Target, a polysaccharide deacetylase from Alphaproteobacteria (possibly one domain of it): MAADPWVDLTAELDAWAAAGRAASFWWRDDDATAPSPALDRLLGRAEACGVPLALAVIPATAGPALGDRLAAAPAGIRVLVHGWSHGNHARPDKKKSELACGRPMAEMTADLTRGRARLDELFGPRLLPVLTPPWNRLPAPLIRELPAIGINGLSRFKPRKTRTPAPGVVEVNTHIDPIDWHGGRGFTGEVAALGAIAAHLAARRTGRADPTEPTGLLTHHLVHDQALDGFLDRLMAHFAAHPAVIWPDLQTVFAA
Starting binder, a 63-residue minibinder: MTLEEFKAMSREEQEAAMEQLDKEMAVVFEEVKDTYYDDGPTDDQLERMENLYQEMLMVYEAQ

The two are predicted to dock like this:
Amino acid sequence: MAADPWVDLTAELDAWAAAGRAASFWWRDDDATAPSPALDRLLGRAEACGVPLALAVIPATAGPALGDRLAAAPAGIRVLVHGWSHGNHARPDKKKSELACGRPMAEMTADLTRGRARLDELFGPRLLPVLTPPWNRLPAPLIRELPAIGINGLSRFKPRKTRTPAPGVVEVNTHIDPIDWHGGRGFTGEVAALGAIAAHLAARRTGRADPTEPTGLLTHHLVHDQALDGFLDRLMAHFAAHPAVIWPDLQTVFAA
Amino acid sequence: MTLEEFKAMSREEQEAAMEQLDKEMAVVFEEVKDTYYDDGPTDDQLERMENLYQEMLMVYEAQ
Repeated sequence: MAADPWVDLTAELDAWAAAGRAASFWWRDDDATAPSPALDRLLGRAEACGVPLALAVIPATAGPALGDRLAAAPAGIRVLVHGWSHGNHARPDKKKSELACGRPMAEMTADLTRGRARLDELFGPRLLPVLTPPWNRLPAPLIRELPAIGINGLSRFKPRKTRTPAPGVVEVNTHIDPIDWHGGRGFTGEVAALGAIAAHLAARRTGRADPTEPTGLLTHHLVHDQALDGFLDRLMAHFAAHPAVIWPDLQTVFAA
Repeated sequence: MTLEEFKAMSREEQEAAMEQLDKEMAVVFEEVKDTYYDDGPTDDQLERMENLYQEMLMVYEAQ
């Protein structure tokens, strides 16, 4: 009989409970800029589950209509800085990146400065001053510049190598992306998604990854198909049923 | 539209103008949203969105 990834996930969560430890999670969704039916479904799911949600908003294309939409949302919906425009500045032969290696530092810091300022204006206290770089990439030297522009958090992808990649910056990453970006942008399937969740939890429990980094779910509401939305509903129900699962407040996630 | 033109409008006209700006931004958003997964918006698209944002900011601050 083939392995059941839901059973494997439950077994890993049981191991956390048996160790007297809480399995902390957090949820980041990228590429919000405007109100849309997809955003409404995302916000409705977060509200129905009672789960905090971090929206990485693209500042250049965000406006007052999104500000108005989020004013009506639960307080657990927070905003992160998703670069400036999500424009690709990488050379053609390199992986896509907005904050690309070789790009002048002053241009990148200017982009982030105005992006943070726009999101502060639109969202006020909902803004967490955390950079989520488009395509999850930025040059290491830029990380040291973030505190000077009022950004004290960083969120990328994969288990973090260190909690503080630079003085004044806390890194909290995402670890599971259930979209198959290379195969048509559909749902990766339950085996892959649940396997990635269990693998990061096990790595945290056994010391192969930072045990204090909450396991992060990365979604992209604009790309979701019906299969992915259905999976998220089943996943959130599974988490709600397991006593080891906690969803810390997002300010606490980035304060650690 | 100019700030002077907006201030000269009735409240009902001001609300309609703000709603129209929101609709124009939504149209541009629909044009650009898929570009995020390729090379992002073109410079012309970004200029359109920035101009709309500045106009929206002007009218929201003036009301």

The binder sits on a target surface built from helix residues such as Thr61, Pro64, Arg118, Glu121 and Leu222, and loop residues such as Asp31, Thr33, His86, Asn88, Lys96 and Arg185. It is a mixed surface: greasy patches, exposed backbone, and charges of both signs.

Two binder helices and the loop between them cover it. On helix 2, Phe29 lies against the target's Thr33, Ala34 and Leu222, while Tyr36 and Tyr37 reach the target's loops. Asp38 and Asp39, in the loop, meet Lys96, Arg185 and Asn88. On helix 3, Leu46, Met49, Glu50, Tyr53, Met56, Leu57 and Tyr60 run along the target's helices.

Every structure and every binding outcome here is computed, read from how a structure prediction model scores the interface; nothing has been measured.

## Round 1: positions 46, 56 and 57

The substitutions are Leu46 to Phe, Met56 to Lys and Leu57 to Glu, all on helix 3. In the starting design, Leu46 rests on the target's Ser85, Met56 on Pro64 and Leu57 on Glu121.

Should the binder carry all three, its affinity for the target is predicted to fall, and by a large margin. The model finds no pose it trusts, so there are no new contacts to read. One plausible factor is charge: Glu57 would put a negative side chain where Leu57 met the target's own Glu121. The starting design remains the running best.

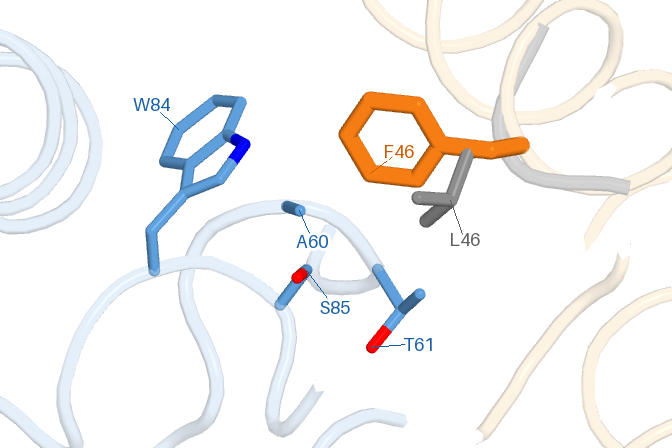
Close-up of Leu46 to Phe, laid onto the earlier design's pose, near target residues Ala60, Thr61, Trp84 and Ser85; the old side chain is gray, the new one orange and the target blue. Only one of the repeated predictions is pictured each time, with dashes for its possible hydrogen bonds; some don't hold up in repeat predictions, and the text doesn't count them.

## Round 2: positions 36 and 60

The substitutions are Tyr36 to Phe and Tyr60 to Arg. Tyr36 packs against the target's Thr33, Ile58 and His86, hydrogen-bonds to Thr61, and makes a backbone hydrogen bond to His86. Tyr60, near the end of helix 3, packs on Pro64.

The predicted outcome of the pair for engagement of the target is a large loss. No reliable pose emerges, so the contacts cannot say which substitution matters, or why. The running best is unchanged.

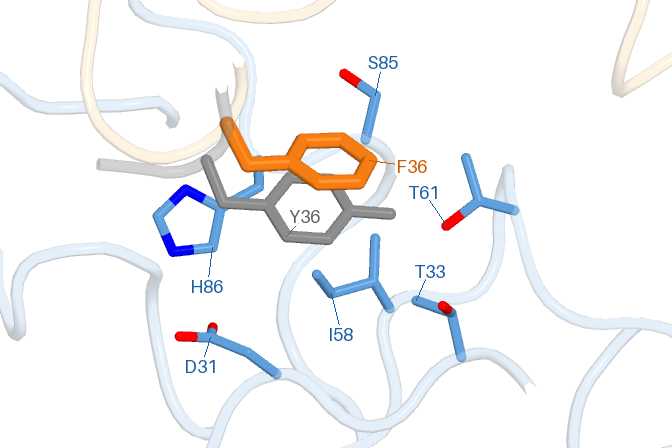
Close-up of Tyr36 to Phe, laid onto the earlier design's pose, with target residues including Thr33, Ile58, Thr61 and His86.

## Round 3: positions 33, 37 and 46

The substitutions are Lys33 to Leu, Tyr37 to Ala and Leu46 to Val. Lys33 only grazes the target's Leu222, and Leu46 sits on Ser85. Tyr37 does far more: it hydrogen-bonds to Asp31, packs on Trp181, Arg185 and Val223, and makes backbone hydrogen bonds to Lys96 and Arg185.

Judged against the running best, the trio confers much diminished predicted binding. The model again commits to no pose. Alanine has neither the ring nor the hydroxyl of Tyr37, which probably contributes, though the three substitutions are not separated. Nothing is carried forward.

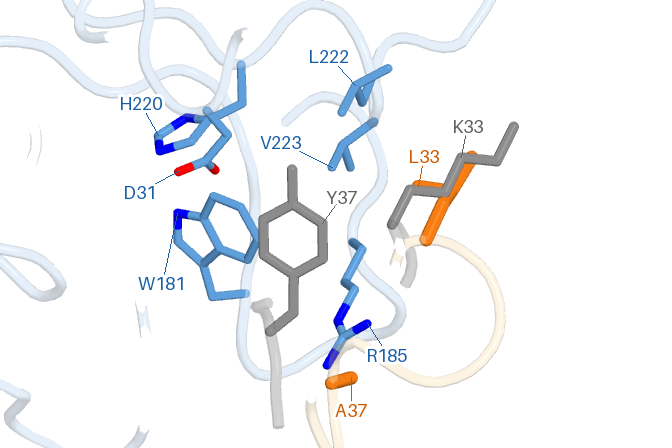
Close-up of Tyr37 to Ala and Lys33 to Leu, laid onto the earlier design's pose, with target residues including Asp31, Trp181, Arg185 and Val223.

## Round 4: positions 36 and 57

The substitutions are Tyr36 to Phe, seen in Round 2, and Leu57 to Ile. Tyr36 still has its packing and its hydrogen bond to the target's Thr61; Leu57 still lies on Glu121.

What happens to predicted binding with this pair is that it goes up. Phe36 keeps the packing on Thr33, Ile58 and His86, adds Thr61 to it, and retains the backbone hydrogen bond to His86. Ile57 now packs on Pro64. Elsewhere, Phe29 gains Ser36 and Asp39 packs on Asn88, while Tyr37 loses its backbone bond to Lys96. Perhaps a ring without a hydroxyl suits this largely packed spot, but the pair shares the credit. Phe36 and Ile57 both enter the running best.

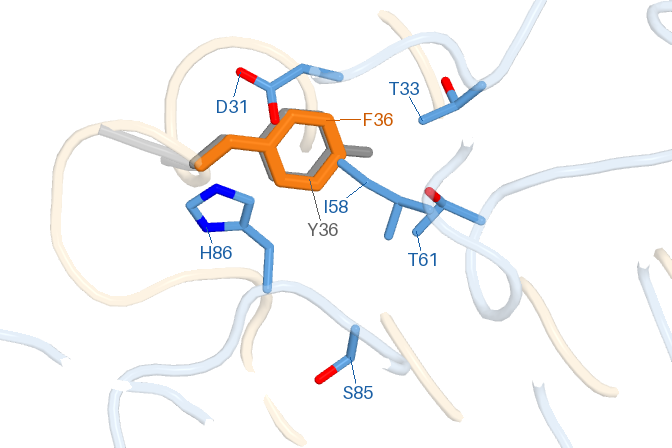
Close-up of Tyr36 to Phe, with target residues including Thr33, Ile58, Thr61 and His86.

## Round 5: positions 38, 56 and 60

The substitutions are Asp38 to Glu, Met56 to Gln and Tyr60 to Arg. Asp38 makes a backbone hydrogen bond to the target's Lys96, Met56 packs on Pro64, and Tyr60 now just brushes Asp68.

In terms of predicted binding, the trio is a step backward from the running best. The binder settles in a different pose: Glu38 holds no steady contact, Gln56 packs on the target's Gln226 and bonds to its backbone, and Arg60 barely reaches that same residue. The loss goes with the shifted pose and cannot be pinned on one side chain. The running best stands.

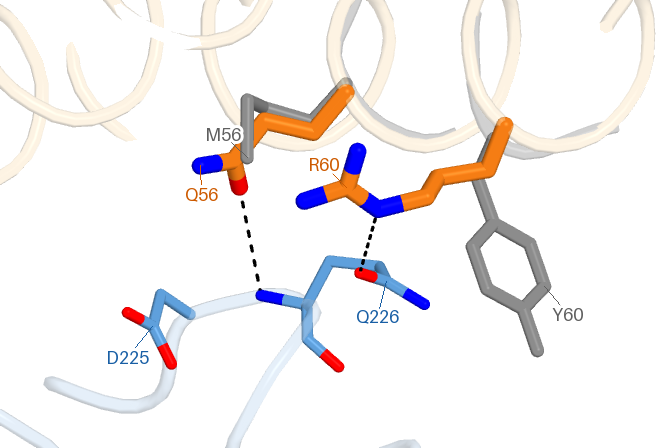
Close-up of Tyr60 to Arg and Met56 to Gln, with the old binder laid onto the new pose, near target residues Asp225 and Gln226.

## Round 6: positions 33 and 37

The substitutions are Lys33 to Ile and Tyr37 to Ala. Lys33 still only skims Leu222. Tyr37 bonds to the target's Asp31, packs on Asp31, Trp181, Arg185 and Val223, and makes a backbone hydrogen bond to Arg185.

The variant's predicted affinity for the target decreases sharply. No trustworthy pose appears. As in Round 3, losing the tyrosine's ring and hydroxyl is a likely contributor, though position 33 changes here too. The running best is kept.

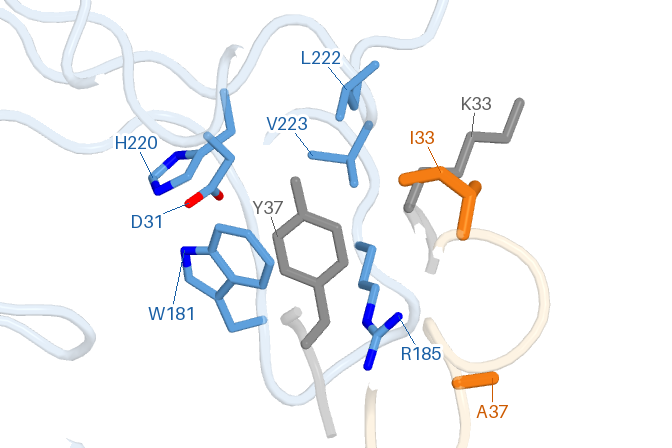
Close-up of Tyr37 to Ala and Lys33 to Ile, laid onto the earlier design's pose, with target residues including Asp31, Trp181, Arg185 and Val223.

## Round 7: positions 38, 39 and 60

The substitutions are Asp38 to Glu, Asp39 to Asn and Tyr60 to Arg. Asp38 has its backbone hydrogen bond to the target's Lys96. Asp39 packs on Asn88 and bonds to it through both backbone and side chain. Tyr60 hardly touches Asp68.

Should the binder carry these three, its affinity for the target is predicted to rise. Glu38 keeps the backbone bond and adds salt bridges with Lys96 and Arg185. Asn39 preserves every contact with Asn88. Arg60 packs on Pro64 and forms a salt bridge with Asp68. Tyr37 also regains its backbone bond to Lys96. The likeliest reason is better-matched charge at both ends of the interface. All three substitutions are carried forward.

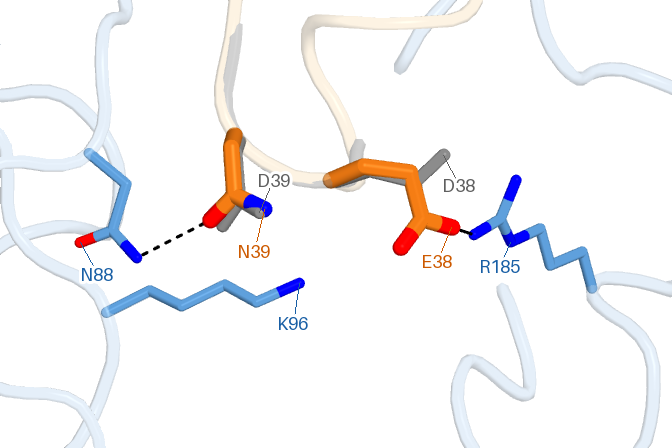
Close-up of Asp39 to Asn and Asp38 to Glu, with target residues Asn88, Lys96 and Arg185.

## Round 8: positions 15, 42 and 56

The substitutions are Glu15 to Lys, Thr42 to Ser and Met56 to Gln. Glu15 and Thr42 have no steady contact with the target; Met56 packs on Pro64.

The predicted outcome of the trio for engagement of the target is a loss. Lys15 and Ser42 remain without steady contact, while Gln56 leaves Pro64 and hydrogen-bonds to the backbone of the target's Gly20. That one polar contact apparently does not make up for whatever else changes. The running best is unaltered.

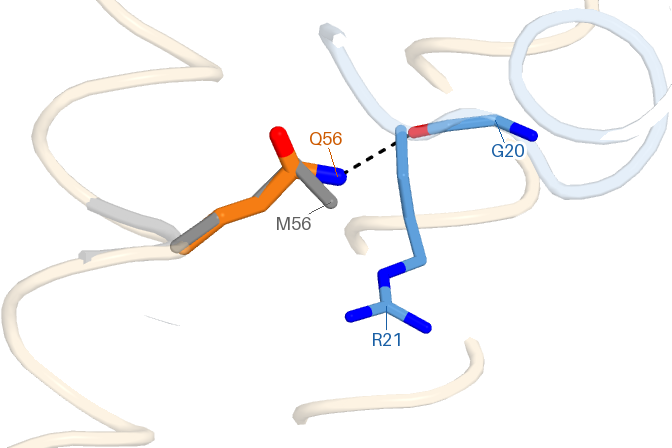
Close-up of Met56 to Gln, with the old binder laid onto the new pose, near target residues Gly20 and Arg21.

## Round 9: positions 34, 42 and 56

The substitutions are Asp34 to Gly, Thr42 to Ser and Met56 to Gln. Asp34, on helix 2, has no steady contact, nor does Thr42; Met56 is again on the target's Pro64.

Judged against the running best, the trio confers improved predicted binding. Gln56 stays on Pro64 this time. Tyr37 packs on Asp31 and regains its backbone bond to Arg185, but its packing on Arg185, Glu38's salt bridge with Lys96 and Ile57's contact with Pro64 all disappear. These mixed changes do not explain the gain. Gly34, Ser42 and Gln56 join the running best.

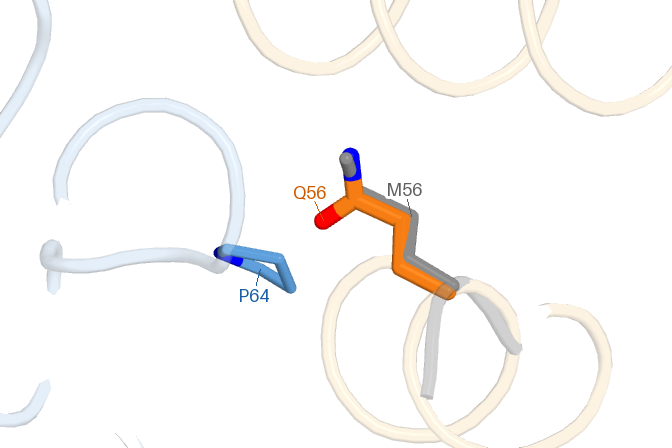
Close-up of Met56 to Gln beside the target's Pro64.

## Round 10: positions 32 and 60

The substitutions are Val32 to Pro and Arg60 to His. Val32, on helix 2, slightly touches the target's Thr61; Arg60 packs on Pro64 and pairs with Asp68.

What happens to predicted binding with this pair is that it goes down, steeply. No dependable pose remains. Proline tends to disrupt a helix, which may be the larger problem, but His60 is not tested alone. The running best holds.

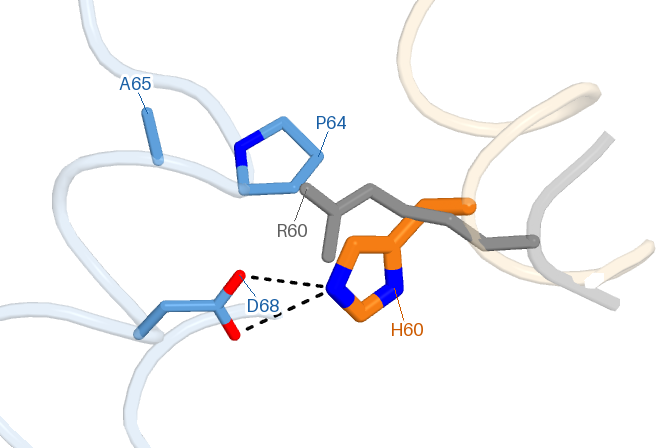
Close-up of Arg60 to His, with target residues Pro64, Ala65 and Asp68.

## Round 11: positions 36, 40 and 50

The substitutions are Phe36 to Met, Gly40 to Tyr and Glu50 to Tyr. Phe36 packs on the target's Thr33, Ile58, Thr61 and His86, Gly40 lies in the loop close to His86 and Gly87, and Glu50 forms a salt bridge with Arg118.

In terms of predicted binding, the trio is a long step backward from the running best. The model offers no firm pose. Tyr50 cannot replace the negative charge facing Arg118, one probable cost among several. None of the three is kept.

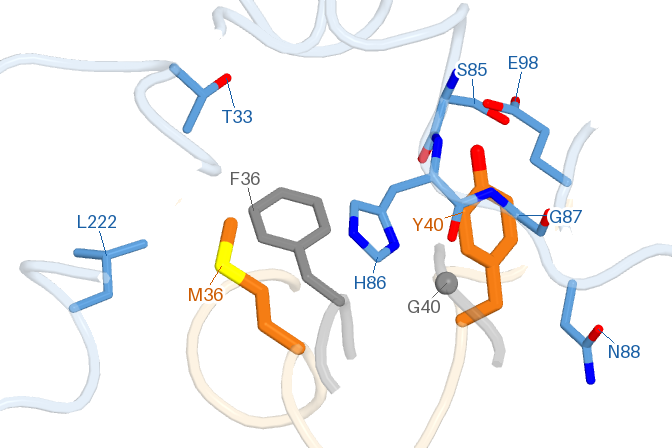
Close-up of Phe36 to Met and Gly40 to Tyr, laid onto the earlier design's pose, with target residues including Thr33, His86, Gly87 and Asn88.

## Round 12: positions 41 and 53

The substitutions are Pro41 to Glu and Tyr53 to Phe. Pro41, in the loop, comes near the target's Thr61 and Ser85. Tyr53 packs on Gly63, Pro64, Arg118 and Leu122 and hydrogen-bonds to Glu121.

The variant's predicted affinity for the target decreases greatly. No pose is held with confidence. Phe53 lacks the hydroxyl needed for the bond to Glu121, a possible reason, though Glu41 could be equally to blame. The running best stays.

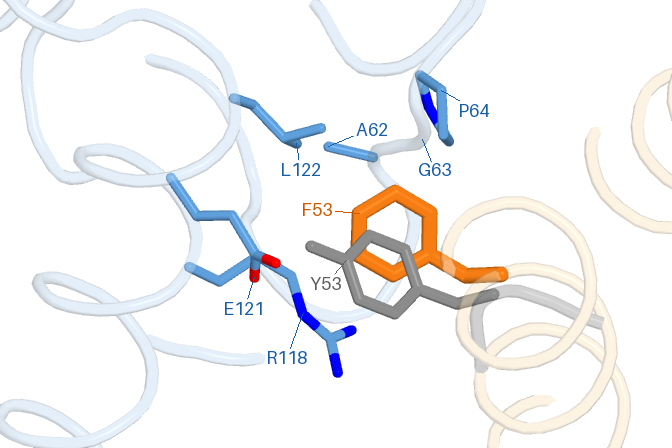
Close-up of Tyr53 to Phe, laid onto the earlier design's pose, with target residues including Pro64, Arg118, Glu121 and Leu122.

## Round 13: positions 33, 50 and 61

The substitutions are Lys33 to Glu, Glu50 to Leu and Glu61 to Asp. Lys33 skirts the target's Leu222, Glu50 pairs with Arg118, and Glu61 sits near Glu121, a like charge.

Should the binder carry these three, its affinity for the target is predicted to fall heavily. Again there is no settled pose. Leu50 has no charge to offer Arg118, which plausibly hurts; the other two remain unresolved. The running best is untouched.

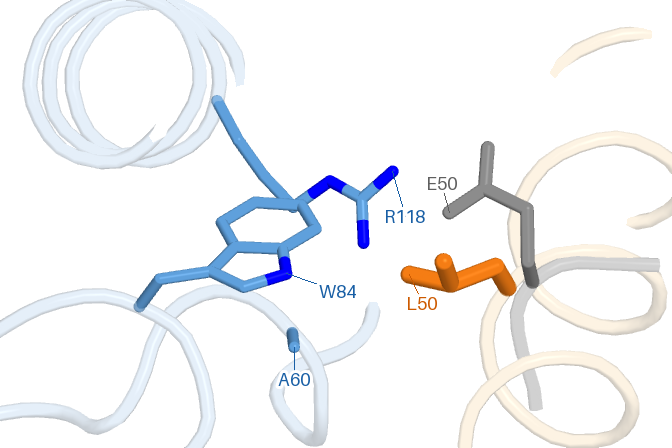
Close-up of Glu50 to Leu, laid onto the earlier design's pose, with target residues Ala60, Trp84 and Arg118.

## Round 14: positions 29 and 54

The substitutions are Phe29 to Tyr and Gln54 to Asp. Phe29 packs on the target's Thr33, Ala34 and Ser36; Gln54 lightly touches Arg118.

The predicted outcome of the pair for engagement of the target is a large loss. The binder moves to another pose, where Tyr29 bonds to the backbone of Gly102 and Arg103 and packs on Gly102, Met105, Pro139 and Pro141, and Asp54 forms a salt bridge with Lys161. New contacts evidently do not guarantee a better interface, and these do not show what drives the move. The running best remains.

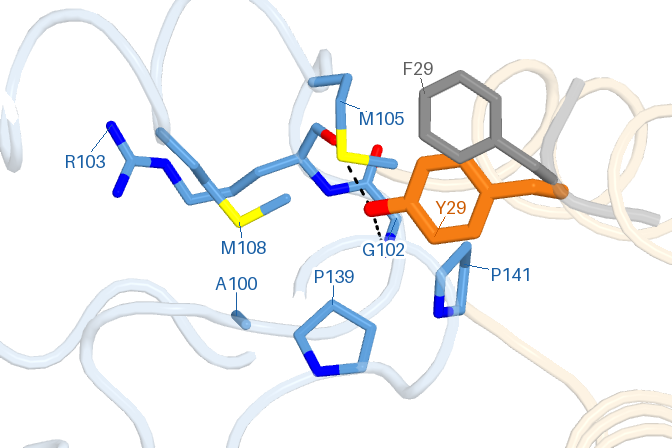
Close-up of Phe29 to Tyr, with the old binder laid onto the new pose, near target residues including Gly102, Arg103, Met105, Pro139 and Pro141.

## Round 15: positions 33, 37 and 53

The substitutions are Lys33 to Met, Tyr37 to Ile and Tyr53 to Gln. Lys33 is still marginal, beside Leu222. Tyr37 bonds to the target's Asp31, packs on Asp31, Trp181 and Val223, and makes backbone bonds to Lys96 and Arg185. Tyr53 has its packing around Pro64 and its bond to Glu121.

Judged against the running best, the trio confers far weaker predicted binding. No credible pose results. Two aromatic rings vanish at once, a likely but unseparated cause. The running best does not change.

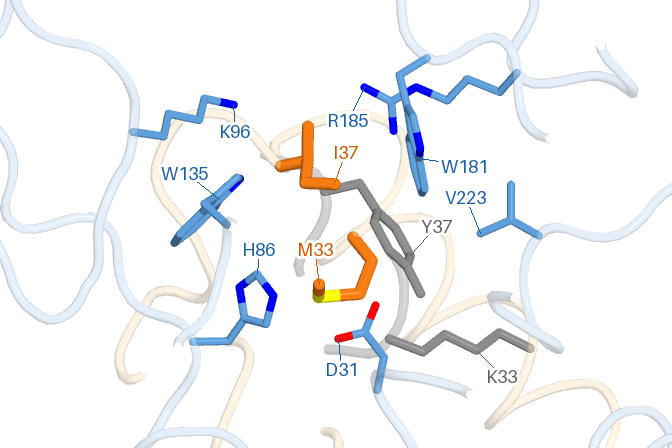
Close-up of Tyr37 to Ile and Lys33 to Met, with target residues including Asp31, Lys96, Trp181, Arg185 and Val223.

## The final design

The overall best is the design from Round 9, carrying Gly34, Phe36, Glu38, Asn39, Ser42, Gln56, Ile57 and Arg60. It is predicted to bind far better than the starting design, with a confidently modelled interface.

Final binder: MTLEEFKAMSREEQEAAMEQLDKEMAVVFEEVKGTFYENGPSDDQLERMENLYQEQIMVREAQ

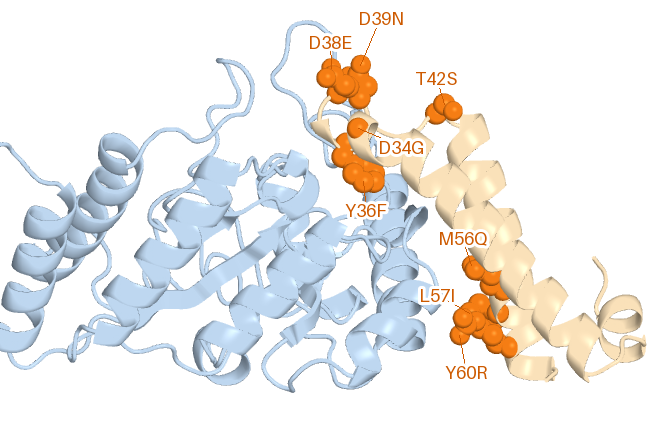
The whole final complex, with the target in pale blue, the binder in pale orange and the side chains that differ from the start as orange spheres.

## What this target wants from a binder

The predictions favor an aromatic core on helix 2. Phe29 suits the patch around Thr33 and Ala34, and Phe36 the one around Ile58 and His86, although Phe36 also appears in the failed Round 2. Tyr37 is best left alone: every variant replacing it with Ala or Ile does much worse, always alongside a change at Lys33.

On helix 3, they favor Tyr53, which combines packing with a bond to Glu121, and a negative residue at 50 to face Arg118. Leu46 is worth keeping on Ser85, since both Phe and Val there belong to failed combinations.

At the edges, charge should oppose the target's: Glu38 toward Arg185, Arg60 toward Asp68. Both also occur in losing combinations, so they appear to depend on the pose. Asn39 keeps the full set of contacts with Asn88. Gln56 is tolerated when it stays on Pro64, but it also appears in two losing rounds.

What to avoid, on this evidence, is proline within helix 2, loss of the charge at 50, and trimming the tyrosines. Because substitutions always come in groups, each of these lessons is a lead to test singly, not a settled rule.